Researcher: An arginine sits on a helix of the target, at the edge of a site made largely of strands. The target is a 4-vinyl reductase 4VR domain-containing protein from a Thermoplasmata archaeon.

Its sequence is: MSKSNEIPFVALPVDIFTAMRDILGEYDLSDKEEEFFETLGVRCGRAVVKRTGFTWESDEQLADALVSLWAEVGIGRLTAKDVDKCGVAAEVTDTIESLALGNVGEPSCHFTRGYITGVVSELSSREHMTVEDQCVCEGHPKCVFTVIPL

The starting minibinder is: RRPLSERQQRFAEQPLDRLRELGVDDIVDIQAQERLGKIAFRFADSDGNAYIFIVDDDGDIEDFFVRPNAFNQ

Modeller: All the structures and binding changes here are computed predictions, not observations. Each variant is compared with the reference, the best design so far.

Researcher: What does methionine in place of the binder's Phe65 do, in the fourth strand?

Modeller: Predicted affinity holds about level. The ring lies against the target's Cys86 and Ile148, while methionine keeps only Ile148, which may be enough for another hydrophobic side chain. Phe65 stays.

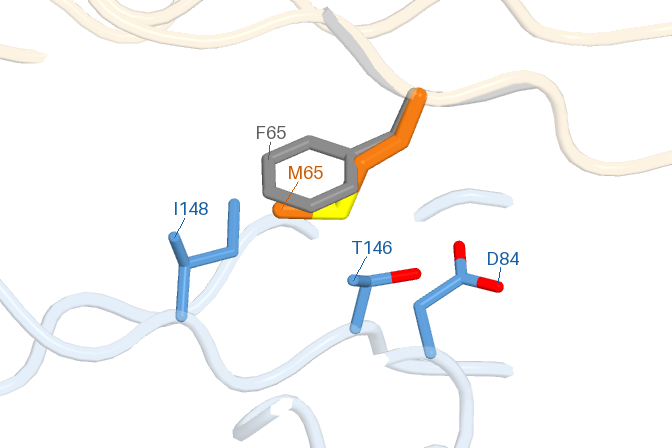
Methionine in place of Phe65 near the target's Asp84, Thr146 and Ile148, with the old side chain gray, the new orange and target residues blue. These views use one predicted model apiece and draw its polar contacts as dashes; only those that persist from model to model count as bonds in the text.

Researcher: And tyrosine in place of Arg35, in the first strand?

Modeller: The predicted effect is neutral, so Arg35 stays. Tyrosine still touches the target's Met129 but gives up a salt bridge to Glu127, a hydrogen bond to the His128 backbone, and packing against Thr117 and Leu150. Removing a positive charge near the target's Arg46 may compensate.

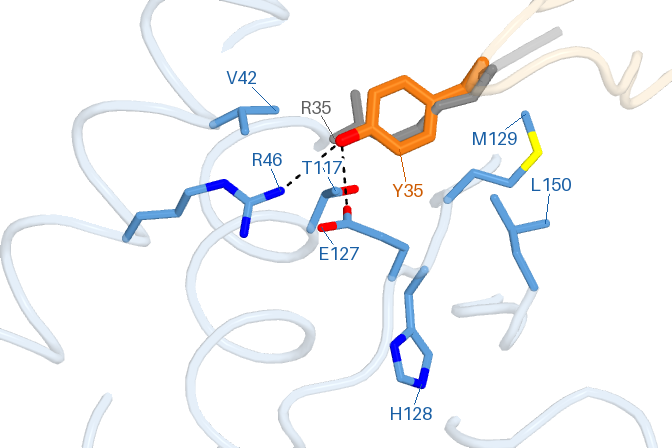
Tyrosine in place of Arg35, with the target's Arg46, Glu127 and Met129.

Researcher: What about histidine in place of Arg2, in the opening loop?

Modeller: The modelled interaction is much the same. Arginine forms a salt bridge with the target's Glu34, whereas histidine only grazes Asp31 and Glu34, so that bridge seems dispensable. The reference is unchanged.

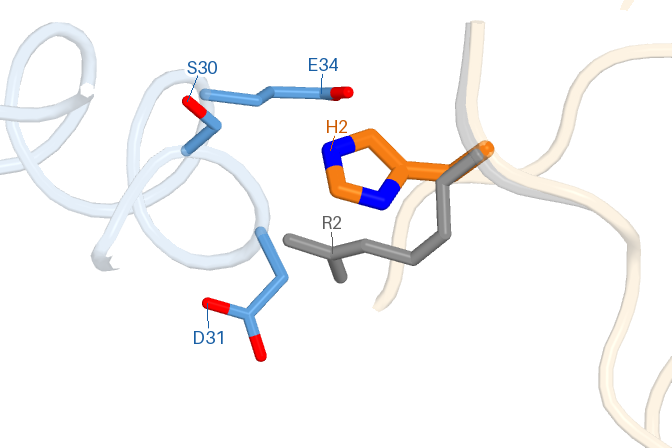
Histidine in place of Arg2, with the target's Asp31 and Glu34.

Researcher: How does tyrosine in place of Gln33 fare, in the first strand?

Modeller: Predicted affinity rises, and this becomes the reference. Glutamine hydrogen-bonds to the target's Arg113, that helical arginine, and to the Thr130 backbone. Tyrosine loses both bonds but still rests against Arg113 and adds Val131. A broad ring plausibly suits both the flat, charged end of arginine and a hydrophobic neighbour.

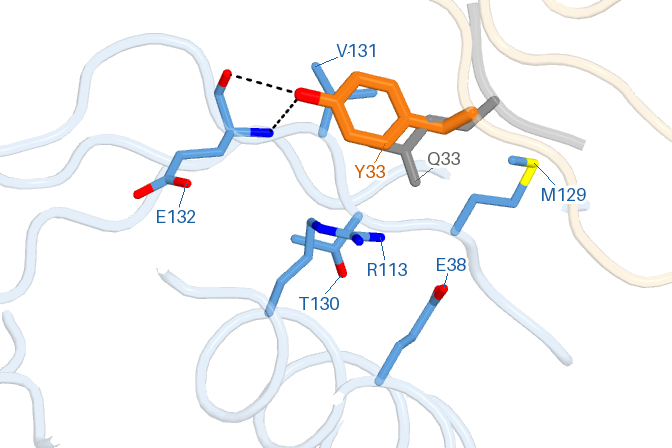
Tyrosine in place of Gln33, with the target's Arg113, Thr130 and Val131.

Researcher: Then alanine in place of Tyr33?

Modeller: The modelled interaction gets weaker. Alanine scarcely reaches the target's Arg113, Met129 and Val131, suggesting that the ring's bulk matters. The binder's Arg2 gains packing against the target's Glu34, but Tyr33 stays.

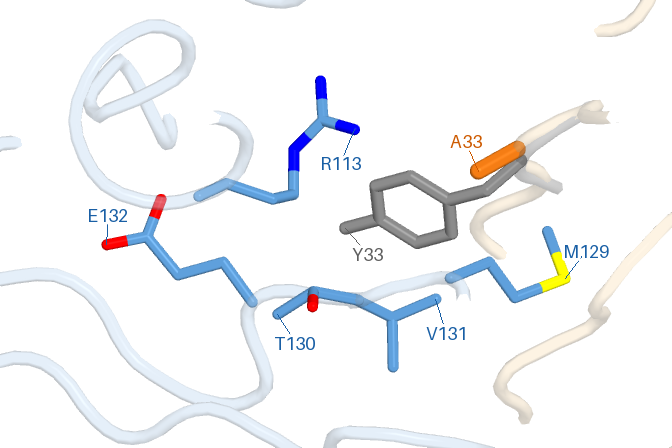
Alanine in place of Tyr33, with the target's Arg113, Met129 and Val131.

Researcher: And aspartate in place of Tyr33?

Modeller: That swap is expected to hurt. Aspartate forms a salt bridge with the target's Arg113, but loses the ring's packing and sits near the like-charged Glu34. The binder's Arg42 also loses a hydrogen bond to the target's Asp133 backbone. Charge pairing seems a poor substitute for the ring, which we keep.

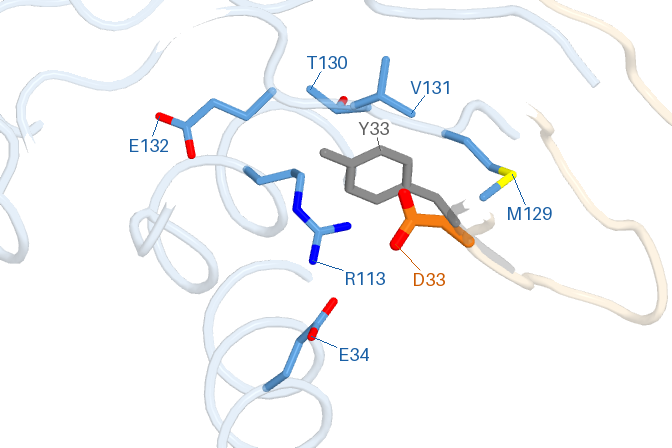
Aspartate in place of Tyr33, with the target's Glu34, Arg113 and Val131.

Researcher: What about leucine in place of Gln73, at the binder's tail?

Modeller: Predicted affinity hardly moves. Neither residue makes lasting contact with the target, and Gln73 remains.

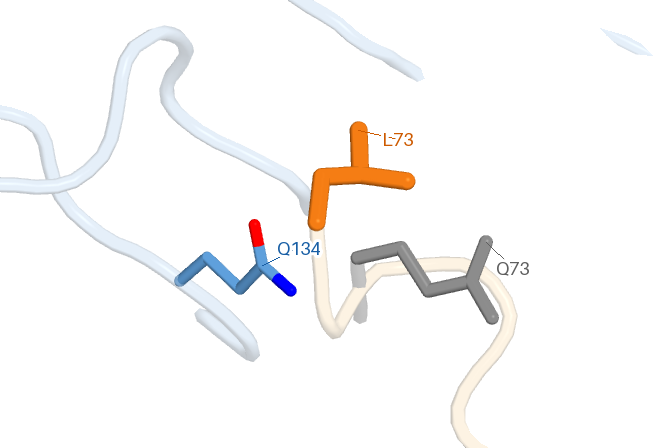
Leucine in place of Gln73, with the target's Gln134.

Researcher: And phenylalanine in place of Arg42, in the second strand?

Modeller: Predicted affinity falls. Both side chains lie against the target's Val131 and Asp133, but only arginine makes a salt bridge to Asp133 and a hydrogen bond to its backbone. That acidic spot probably prefers a charged partner, so Arg42 stays.

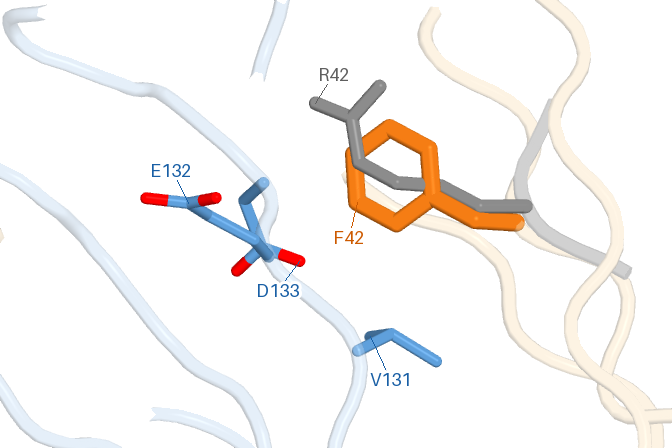
Phenylalanine in place of Arg42, with the target's Val131 and Asp133.

Researcher: What does tyrosine in place of Arg2 do?

Modeller: The predicted effect is negative, and Arg2 stays. The salt bridge to the target's Glu34 disappears, and tyrosine finds no stable partner. Histidine loses that bridge without penalty, though, so its loss alone cannot explain this.

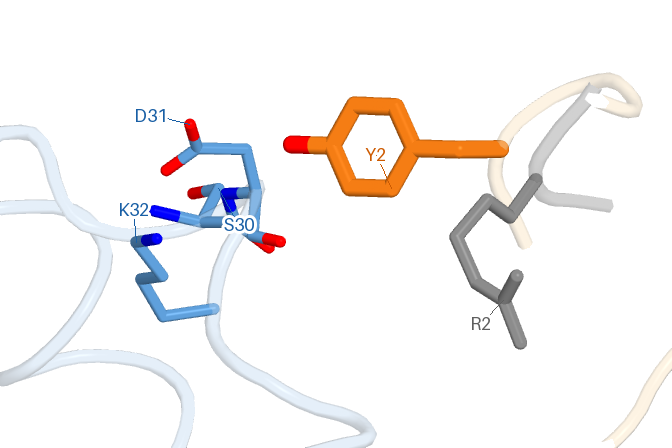
Tyrosine in place of Arg2, with the target's Ser30, Asp31 and Lys32.

Researcher: How about leucine in place of Phe71, in the tail loop?

Modeller: Predicted affinity increases, giving a new reference. Phenylalanine touches the target's Lys81, Ala89 and Val144, while leucine has no persistent contact. The binder's Leu36 and Arg42 also lose some packing. The contacts don't explain the gain.

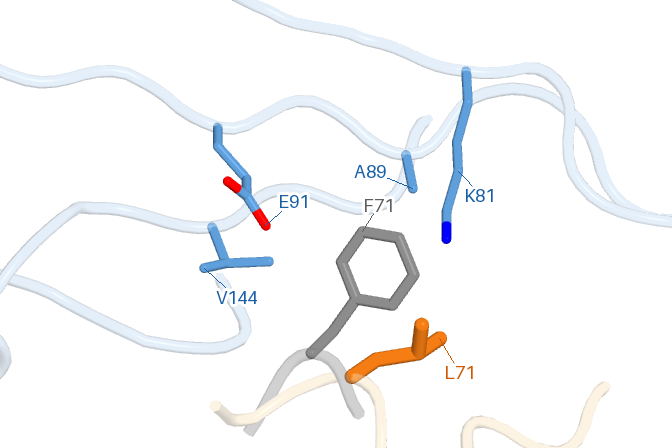
Leucine in place of Phe71, with the target's Lys81, Ala89 and Val144.

Researcher: And threonine in place of Asp25, in a loop?

Modeller: No real change is predicted. Neither residue engages the target, and Asp25 remains.

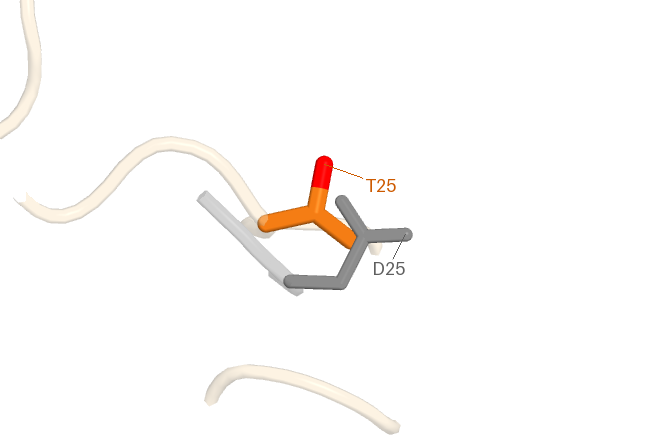
Threonine in place of Asp25, with no target residue close enough to show.

Researcher: What about glutamate in place of Arg1, at the start of the chain?

Modeller: Predicted affinity decreases. The backbone hydrogen bond to the target's Glu106 survives, but packing against Pro107 and a salt bridge to Glu138 go. The binder's Tyr33 also loses a hydrogen bond to the target's Glu132 backbone. A negative charge probably suits this acidic corner poorly, and Arg1 stays.

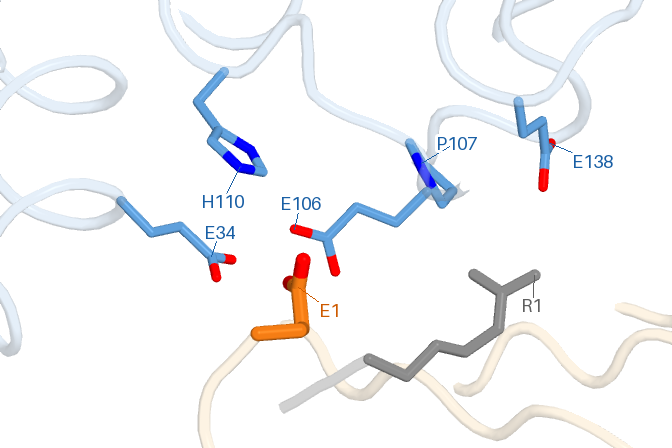
Glutamate in place of Arg1, with the target's Glu106, Pro107 and Glu138.

Researcher: And glycine in place of Asn69, in the tail loop?

Modeller: The modelled interaction gets stronger, and we carry the swap forward. Neither residue holds onto the target, but the neighbours shift. The binder's Arg67 now packs against the target's Thr146, and Ala70 meets Asp133 and makes a backbone hydrogen bond to Gln134, although Arg42 loses its packing against Asp133. Glycine's flexibility may let the tail settle closer.

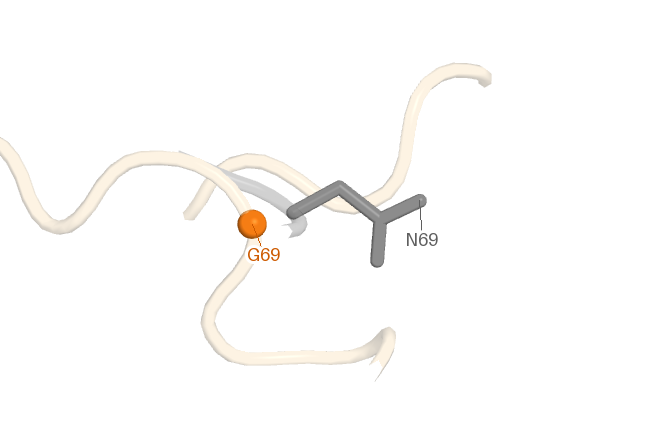
Glycine in place of Asn69, with no target residue in range.

Researcher: How does leucine in place of Phe41 fare, in the second strand?

Modeller: It is expected to help, and joins the reference. Neither side chain contacts the target steadily, yet the binder's Lys38 now reaches the target's Leu150, and Leu71 reaches Asp133. The benefit may be indirect, through how the binder sits.

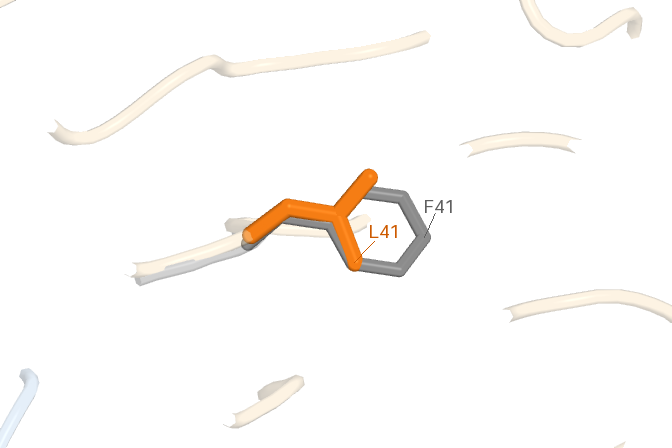
Leucine in place of Phe41, with no target residue nearby to draw.

Researcher: What about glutamate in place of Asp57, in a loop?

Modeller: Predicted affinity is essentially unchanged. Neither acid has a regular partner on the target, though the binder's Arg1 loses its packing against the target's Pro107. Asp57 stays.

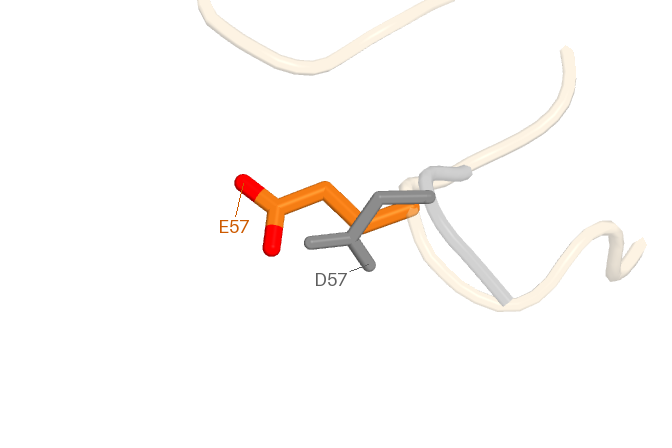
Glutamate in place of Asp57, with no target residue close enough to show.

Researcher: And threonine in place of Asp25, on the present reference?

Modeller: The predicted effect is again neutral, still with no sustained target contact. The reference stands.

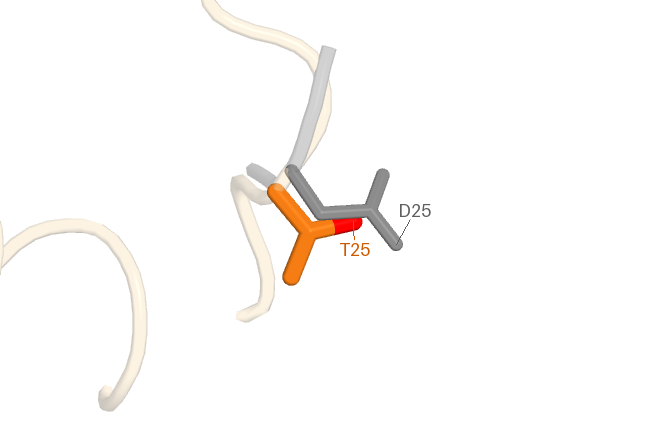
Threonine in place of Asp25, with no target residue in range.

Researcher: What happens with asparagine in place of Asp26, valine in place of Ile54, glutamate in place of Asp57 and threonine in place of Val66, all together?

Modeller: Predicted affinity rises, and the variant becomes the reference. In the third strand, valine keeps isoleucine's contact with the target's Leu150 but loses Ile148. The other positions, two in loops and one in the fourth strand, make no lasting target contact before or after. The contacts don't account for the gain, and no single swap can take credit. The swap at Asp57 is neutral on its own.

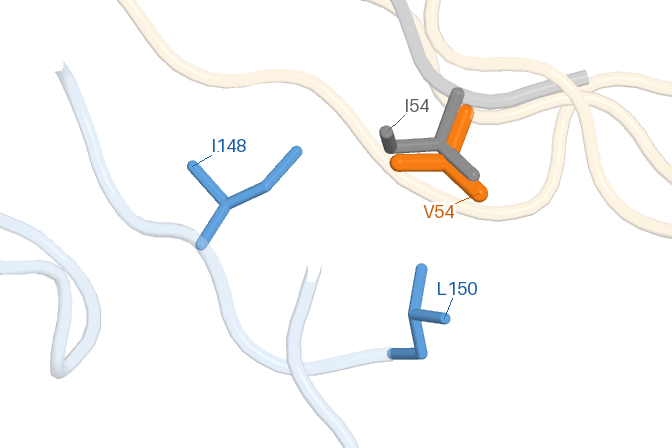
Valine in place of Ile54, with the target's Ile148 and Leu150.

Researcher: Which design is best overall?

Modeller: That last variant, which is predicted to bind far more strongly than the start, with a confidently modelled interface. It carries Asn26, Tyr33, Leu41, Val54, Glu57, Thr66, Gly69 and Leu71.

Its sequence is: RRPLSERQQRFAEQPLDRLRELGVDNIVDIQAYERLGKIALRFADSDGNAYIFVVDEDGDIEDFFTRPGALNQ

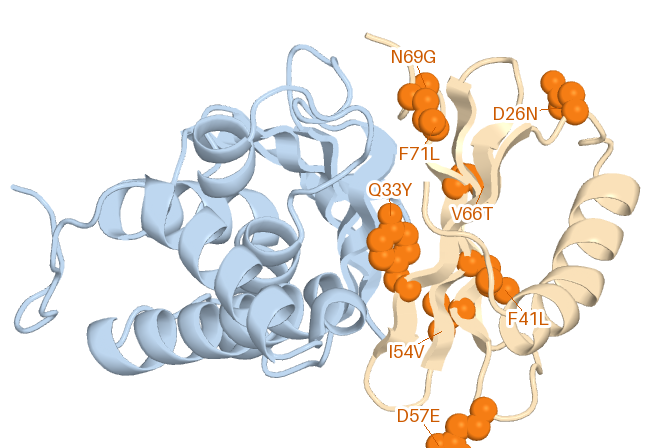
The final complex, with the target pale blue, the binder pale orange and side chains that differ from the start as orange spheres.

Researcher: So what does this target want from a binder?

Modeller: The predictions favor an aromatic ring at binder position 33, against the target's Arg113, Met129 and Val131. They also favor arginine at binder positions 1 and 42, paired with the target's Glu138 and Asp133.

In the final model, the binder's hydrophobic Ile52, Val54 and Phe65 cover the target's stretch from Thr146 to Leu150, with methionine tolerated at 65. The binder's Asp63 pairs with the target's Lys85, and Arg67 hydrogen-bonds to Thr146, though no variant tests those two. Glycine at binder position 69 and leucine at 41 and 71 are favored, perhaps indirectly, while the salt bridges from Arg2 and Arg35 look replaceable.

On the binder, the predictions argue against alanine or aspartate at 33, glutamate at 1, phenylalanine at 42 and tyrosine at 2.